User: The target is a BLUF domain-containing protein from Hyphomicrobiales.

Target sequence: MAVRLVYASKLASGVKSSDIDAIAATSADRNARRGITGILALDGDHVCQILEGPDADVSSLFDTIIKDRRHEGVVELHRTPIDRPRFAGWGMARRPMIDVVMMAYAD

Starting nanobody, numbered sequentially: QVQLQESGGGLVQAGGSLRLSCAASGSISTNTLMTWYRQAPGKQREWVATMNSAGETVYASSVEGRFTLSRDNAKNTVYLQMNSLKPEDTAVYYCNLLKGNDNYWGQGTQVTVSS

Predicted starting complex, target first:
């Protein structure tokens, strides 16, 4: 019952990319304890994130992410069932957008 | 197995327009992600734009406002309308389809923008 969810958004006015890096680092342990892993990418003010984990927990996290005022225009790009998570360790350093999109295409 | 065929590339003067097509041999109307990438000689491949099966789009900052994705679900085709082309847009453009967990690539189409 694991899923991979890919979403895109745009940083809110006045939010720096370093703020997003810090938020990702801070939440990594909490998400790992919930069985959620993933990666995050920035291209200018465009955000793309891949989340993998149990459907209920990923969905609950995504609901929280949608409400976060530090970004706007959240678009769910892709959601698919997966047999096993591919992305080791929540809290990986920010990655180029092409890497994130390519990793979502794994298999 | 899905096959992808890009077309519409060519030579155009700066400021001009081209429309690229990516035709898929299967449905793109459910659980799909269509993405355009480009690669210039001697450079790493660069993400250009992505469209999900609902038709929602995201663009790289270097092309936002100039490039537009659209699709025709009946033809299983995604289009990349490229306006206000610049010499730095010169590259081979590739389309990619993610359908469920299956990943497919086209062979690419050359776009050359002369000054």

Expert: All structures and changes in binding here are predictions, not measurements.

User: Would the L98F mutant be preferred over the starting nanobody for engaging the target?

Expert: No, the starting nanobody, our reference, is predicted to bind better. The substitution puts an aromatic ring in CDR3, but neither sequence has a reliable pose, so contacts can't explain the difference.

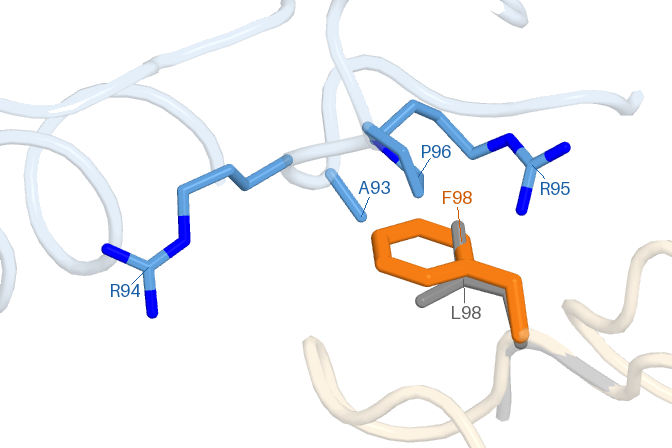
L98F near target Ala93 to Pro96, with the old binder laid onto the new pose; close-ups show the old side chain in gray, the new in orange and target residues in blue. In every panel, a dashed line is a polar contact in that particular model; a bond that most other predictions lack is treated as absent in the text.

User: Choose one label for G100A: beneficial, detrimental or neutral.

Expert: Detrimental, by prediction. Alanine restricts the CDR3 backbone more than glycine does, but with both poses uncertain, that is only a possible cause.

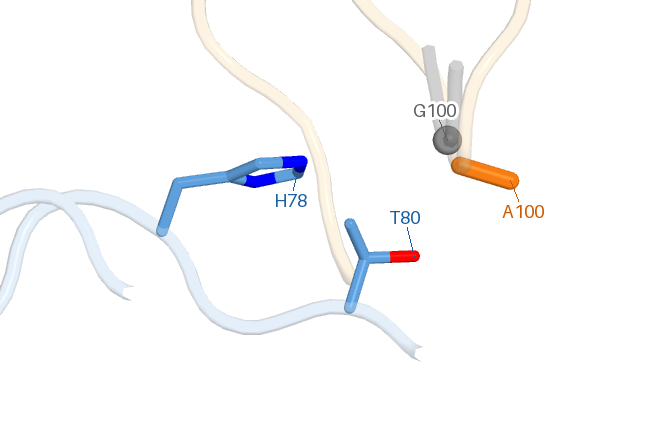
G100A with target His78 and Thr80.

User: Would L33W, N52D, L98F and N101L together be a gain or a loss?

Expert: A predicted loss. They add two rings, a negative charge and a leucine across the three CDRs. The pose stays unresolved, and no single substitution can be blamed.

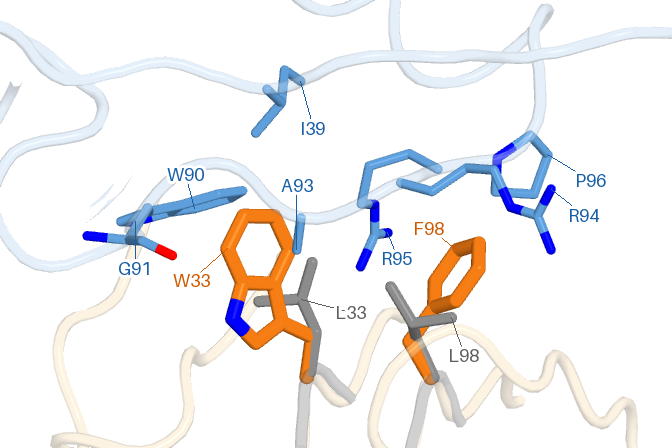
L33W and L98F near target Trp90, Arg94 and Arg95, with the old binder laid onto the new pose.

User: Sort N52L into a bin: stronger binder, weaker binder or no change.

Expert: Weaker binder, as modelled. This CDR2 side chain loses its ability to hydrogen bond, though there is no dependable pose to show a partner.

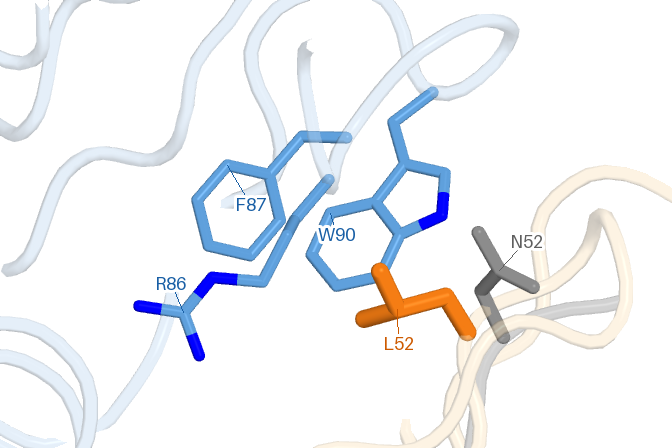
N52L near target Arg86, Phe87 and Trp90, with the old binder laid onto the new pose.

User: Is L33A something I'd regret ordering?

Expert: Probably; predicted binding gets worse. Alanine leaves CDR1 less hydrophobic surface to offer, but the placement is too uncertain to identify a lost contact.

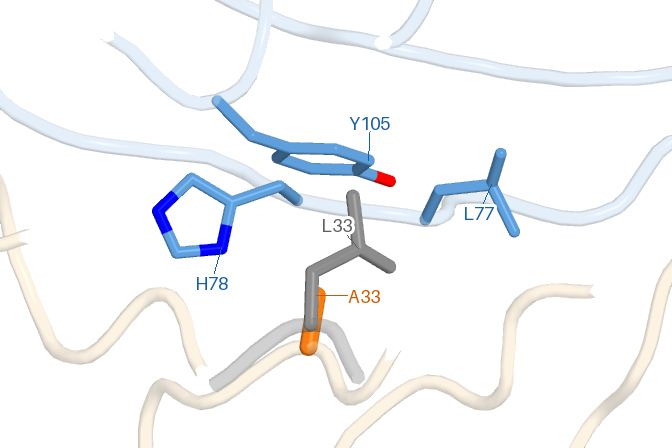
L33A with target Leu77, His78 and Tyr105.

User: What do N31H, N52Y, N101E and N103Y together do to affinity?

Expert: They reduce predicted affinity. Four CDR asparagines give way to larger side chains without producing a credible pose, and their effects can't be separated.

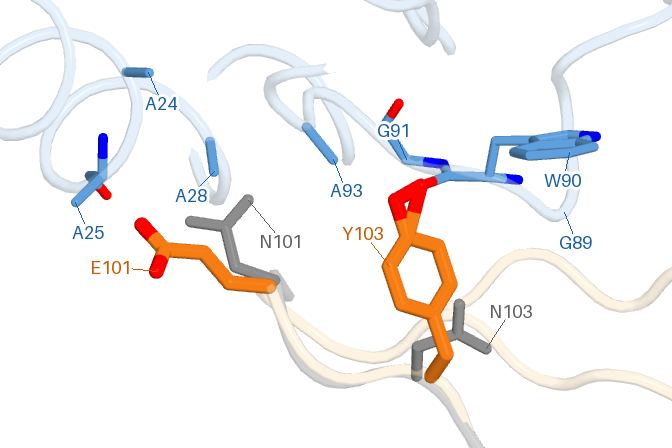
N103Y and N101E near target Ala24, Ala28 and Trp90, with the old binder laid onto the new pose.

User: Would D102Y be preferred over the reference?

Expert: No, the reference is expected to bind better. CDR3 trades a negative charge for an aromatic ring, and the unsettled structures don't say why that hurts.

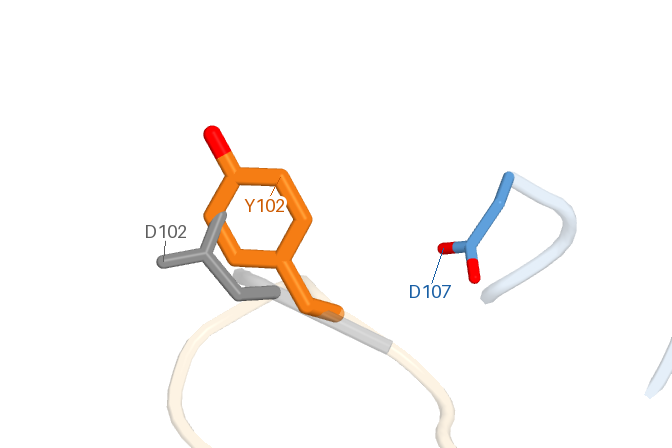
D102Y with target Asp107.

User: Is N96E beneficial, detrimental or neutral?

Expert: It is predicted to be detrimental. It adds a charge at the base of CDR3, with no trustworthy contacts before or after.

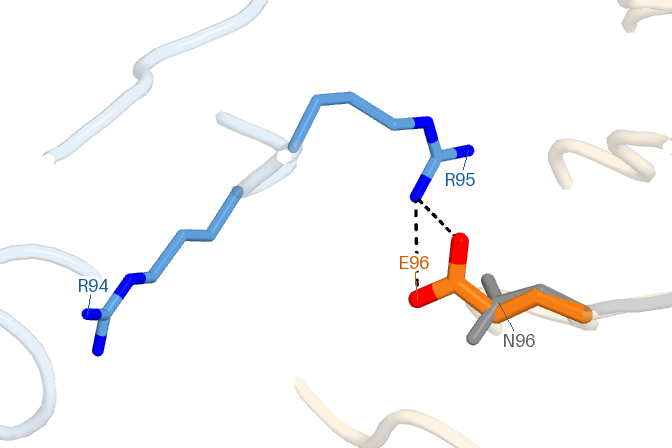
N96E near target Arg94 and Arg95, with the old binder laid onto the new pose.

User: Is G100Y a gain or a loss?

Expert: A computed loss. Both small alanine and large tyrosine fare worse here, which may mean CDR3 needs glycine's flexibility, although the poses remain doubtful.

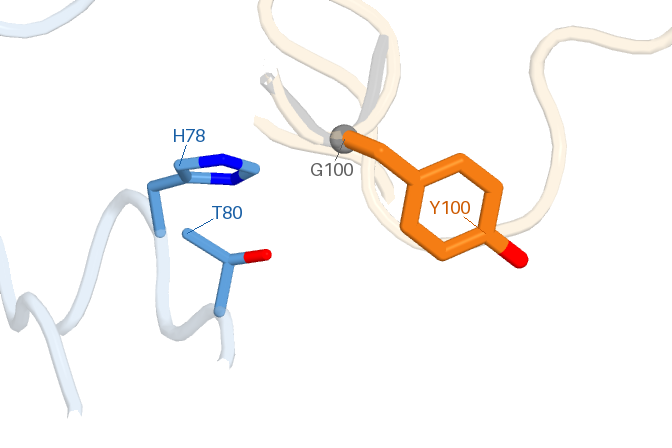
G100Y with target His78 and Thr80.

User: Which bin takes L98Q: stronger, weaker or no change?

Expert: Weaker, in the prediction. A polar amide, like the earlier ring, does worse than leucine in this CDR3 position, again without a clear pose to explain it.

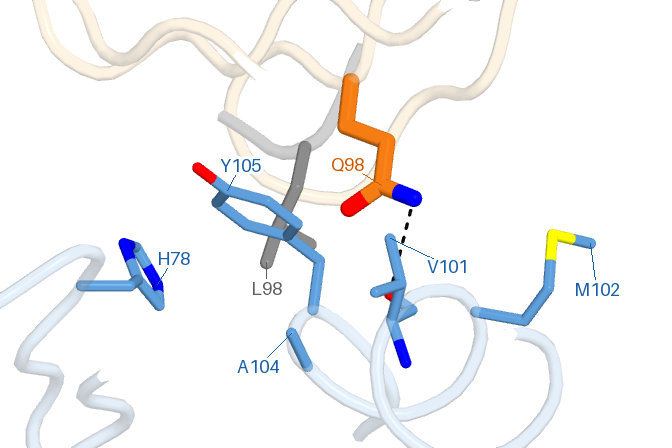
L98Q with target His78, Val101, Met102 and Tyr105.

User: Would I regret ordering T30S?

Expert: No, predicted binding improves greatly, and this mutant becomes the reference. The nanobody now has a defined pose, against target Leu77, His78 and Tyr105. Yet its Ser30, in CDR1, makes no lasting contact with the target. Losing a methyl group might let the loop settle differently, but the contacts don't explain the gain.

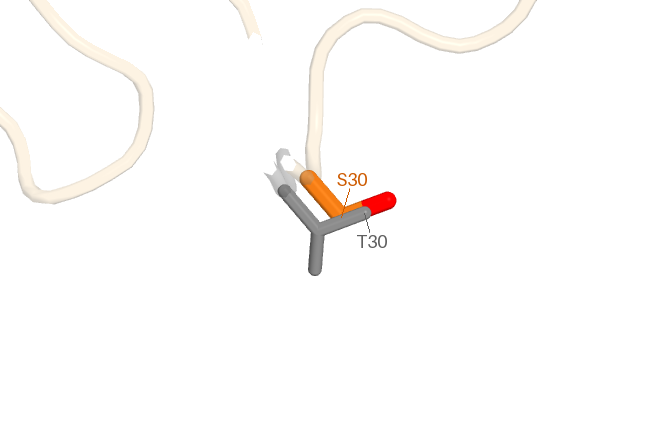
T30S, with no target residue close enough to be drawn.

User: What does N31H do to affinity?

Expert: It sharply reduces predicted affinity. In the reference, CDR1's Asn31 hydrogen bonds to target His78; with histidine, the whole pose becomes uncertain. Histidine can hydrogen bond too, so the amide's size and geometry probably matter.

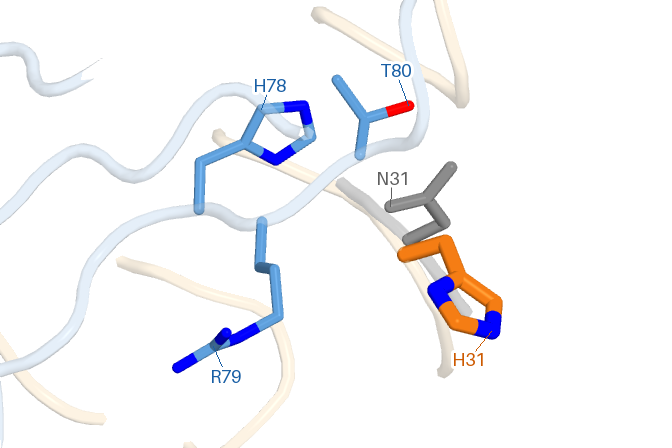
N31H with target His78, Arg79 and Thr80.

User: Would a mutant with T50I, N52R, L98M and G100A be preferred over the reference?

Expert: No, the reference is predicted to bind far better. Its Asn52 hydrogen bonds to the backbone of target Glu76 and rests against Leu77. Its Leu98 lies against target His78 and Tyr105, its Gly100 backbone hydrogen bonds to that same histidine, and its Thr50 has no persistent contact. The mutant has no reliable pose, and any of the four substitutions could contribute.

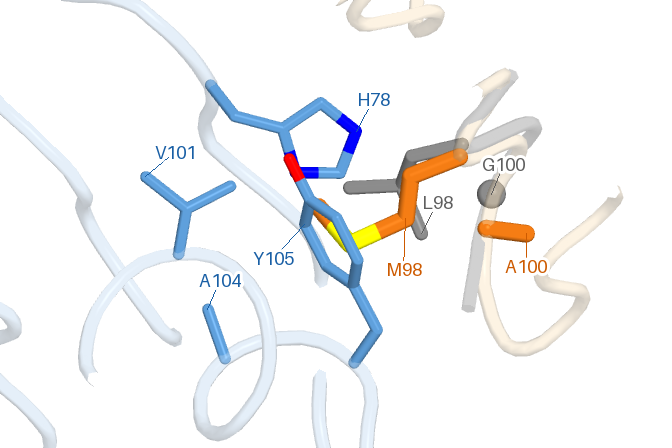
L98M and G100A near target His78, Val101 and Tyr105, with the mutant laid onto the reference pose.

User: How would you label N52E: beneficial, detrimental or neutral?

Expert: Strongly detrimental, as computed, and the pose is no longer well defined. Glutamate is longer than asparagine, charged, and unable to donate a hydrogen bond, so it plausibly can't keep the link to the backbone of target Glu76. Every mutant so far that replaces Asn52 fares worse, consistent with a need for a short, neutral amide.

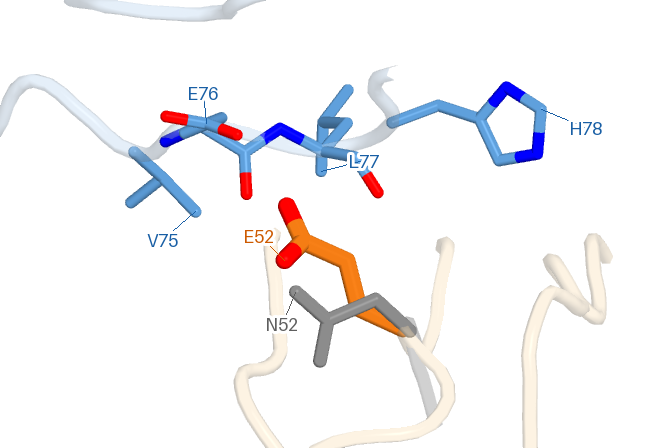
N52E near target Val75 to His78, with the mutant laid onto the reference pose.

User: Are L33I, N52L, V58I and N103L together a gain or a loss?

Expert: A large predicted loss, with no convincing pose. In the reference, Leu33 sits against target Leu77, His78 and Tyr105, Val58 grazes target Ala8 and Leu77, and Asn103 touches target Tyr105. Losing the Asn52 hydrogen bond is a reasonable suspect, since N52L also hurts the starting nanobody, but this mutant doesn't isolate it.

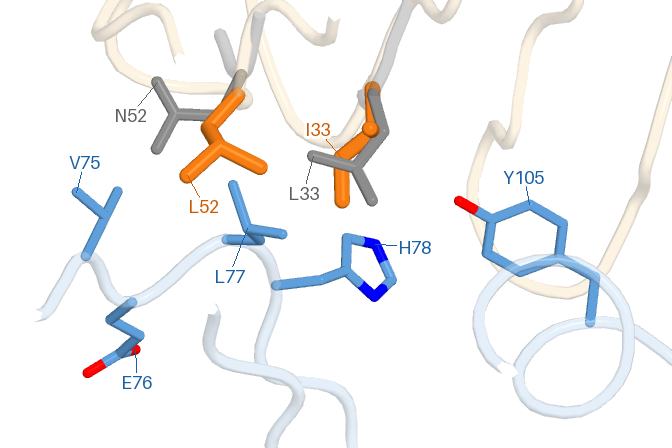
L33I and N52L near target Glu76, Leu77, His78 and Tyr105, with the mutant laid onto the reference pose.

User: Sort L98W: stronger, weaker or no change?

Expert: A much weaker binder, by prediction. The nanobody's Leu98 nestles against target His78 and Tyr105, whereas tryptophan leaves the placement unresolved. Taken with the phenylalanine and glutamine results, this suggests the spot suits a medium-sized aliphatic side chain.

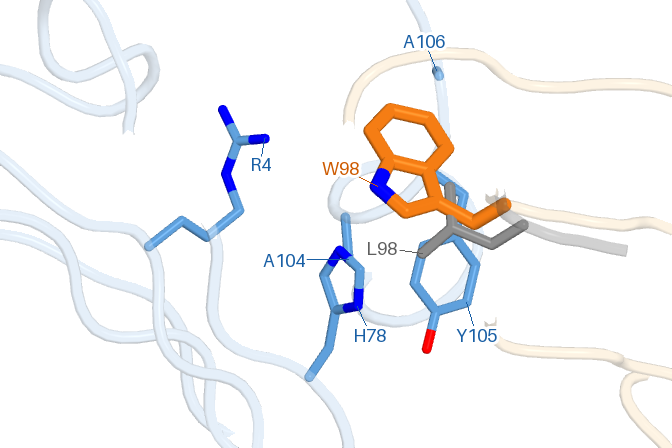
L98W with target Arg4, His78 and Tyr105.

User: Is L33D an order I'd regret?

Expert: Probably; predicted binding gets far worse and the pose becomes unreliable. The nanobody's Leu33 covers target Leu77, His78 and Tyr105. Aspartate offers less nonpolar surface and would bury a charge there. Since alanine also does worse, leucine's hydrophobic bulk seems to matter.

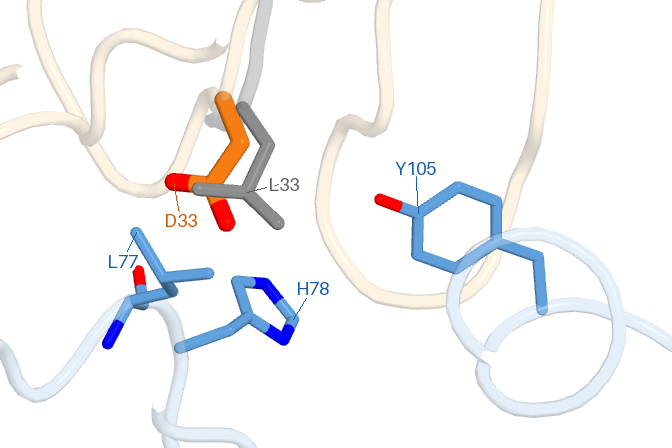
L33D near target Leu77, His78 and Tyr105, with the mutant laid onto the reference pose.

User: What does T50F do to affinity?

Expert: It raises predicted affinity greatly, and the mutant becomes the reference. Thr50 in CDR2 has no consistent target contact, while Phe50 reaches target Leu77, Met97 and Val100. The ring appears to fill unused space over a hydrophobic patch. Elsewhere, nanobody Val58 settles against target Ala8, nanobody Asn96 meets target Val101, and the backbone of nanobody Tyr59 gains a hydrogen bond to target His46.

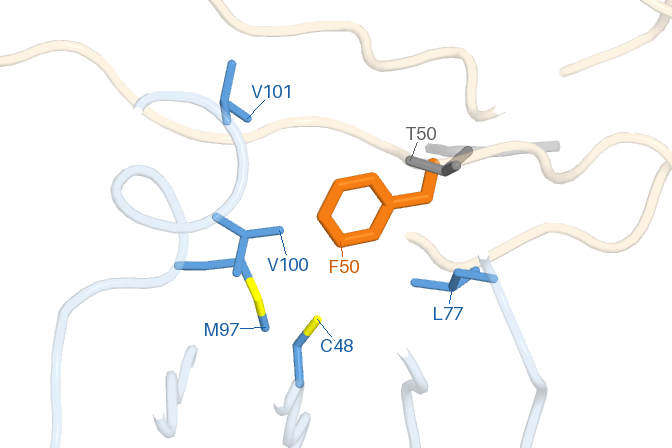
T50F with target Cys48, Leu77, Met97, Val100 and Val101.

User: Would T35I, Y59T, L98I and N103M together be preferred over the reference?

Expert: Yes, this mutant is predicted to bind better, and all four substitutions are kept. In CDR1, Thr35 touches target Val101, while Ile35 meets target Ile98. In CDR3, the nanobody's own Ile98 keeps leucine's contact with target His78 and adds Tyr105, and Met103 lies against target Met102 and Tyr105, where asparagine touches Ala104. In CDR2, Thr59 only brushes target His46, without the backbone hydrogen bond.

Elsewhere, nanobody Arg45 trades contact with target Ile98 for a salt bridge to Asp99. Nanobody Val58 gains target Val75, and nanobody Ser61 hydrogen bonds to target Asp45. Contacts from nanobody Trp47 to target Asp43 and from Phe50 to target Val100 disappear. Better hydrophobic coverage may explain the gain, but no one substitution can take the credit.

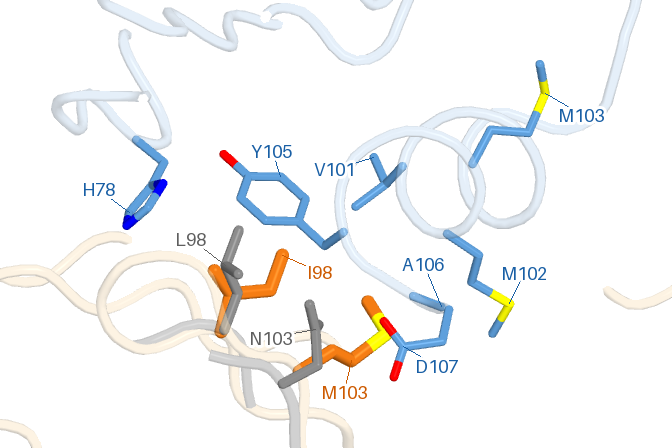
N103M and L98I with target His78, Met102 and Tyr105.

User: Which design is best overall?

Expert: That last mutant, carrying T30S, T35I, T50F, Y59T, L98I and N103M. It is predicted to bind far better than the starting nanobody, with a confidently modelled interface.

Its sequence: QVQLQESGGGLVQAGGSLRLSCAASGSISSNTLMIWYRQAPGKQREWVAFMNSAGETVTASSVEGRFTLSRDNAKNTVYLQMNSLKPEDTAVYYCNLIKGNDMYWGQGTQVTVSS

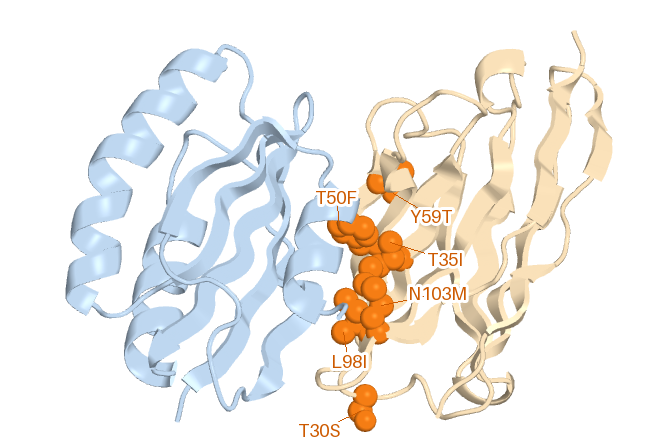
The whole final complex, with the target in pale blue, the binder in pale orange and side chains that differ from the start as orange spheres.

User: What does this target want from a binder?

Expert: The predictions favor hydrophobic coverage of the strand carrying target Leu77 and His78 and the helix from Met97 to Tyr105. On the nanobody, that means an aromatic ring at 50 and medium-sized aliphatic side chains at 33 and 98. Ile35, Val58 and Met103 extend the coverage, as do framework Tyr37, Trp47 and Trp105, though none is tested alone in this pose.

They also favor short amides along the strand: nanobody Asn31 bonds to target His78, and Asn52 to the backbone of target Glu76. Around the edge, nanobody Asn101 bonds to target Arg4 and the Pro81 backbone, while nanobody Arg45 and Glu64 form salt bridges with target Asp99 and Lys10. Serine is favored over threonine at binder position 30, for reasons the contacts don't reveal.

On the nanobody, the predictions argue against replacing Asn31 or Asn52, shrinking or charging Leu33, and putting an aromatic or polar side chain at 98. With less certainty, they also favor leaving Gly100 alone.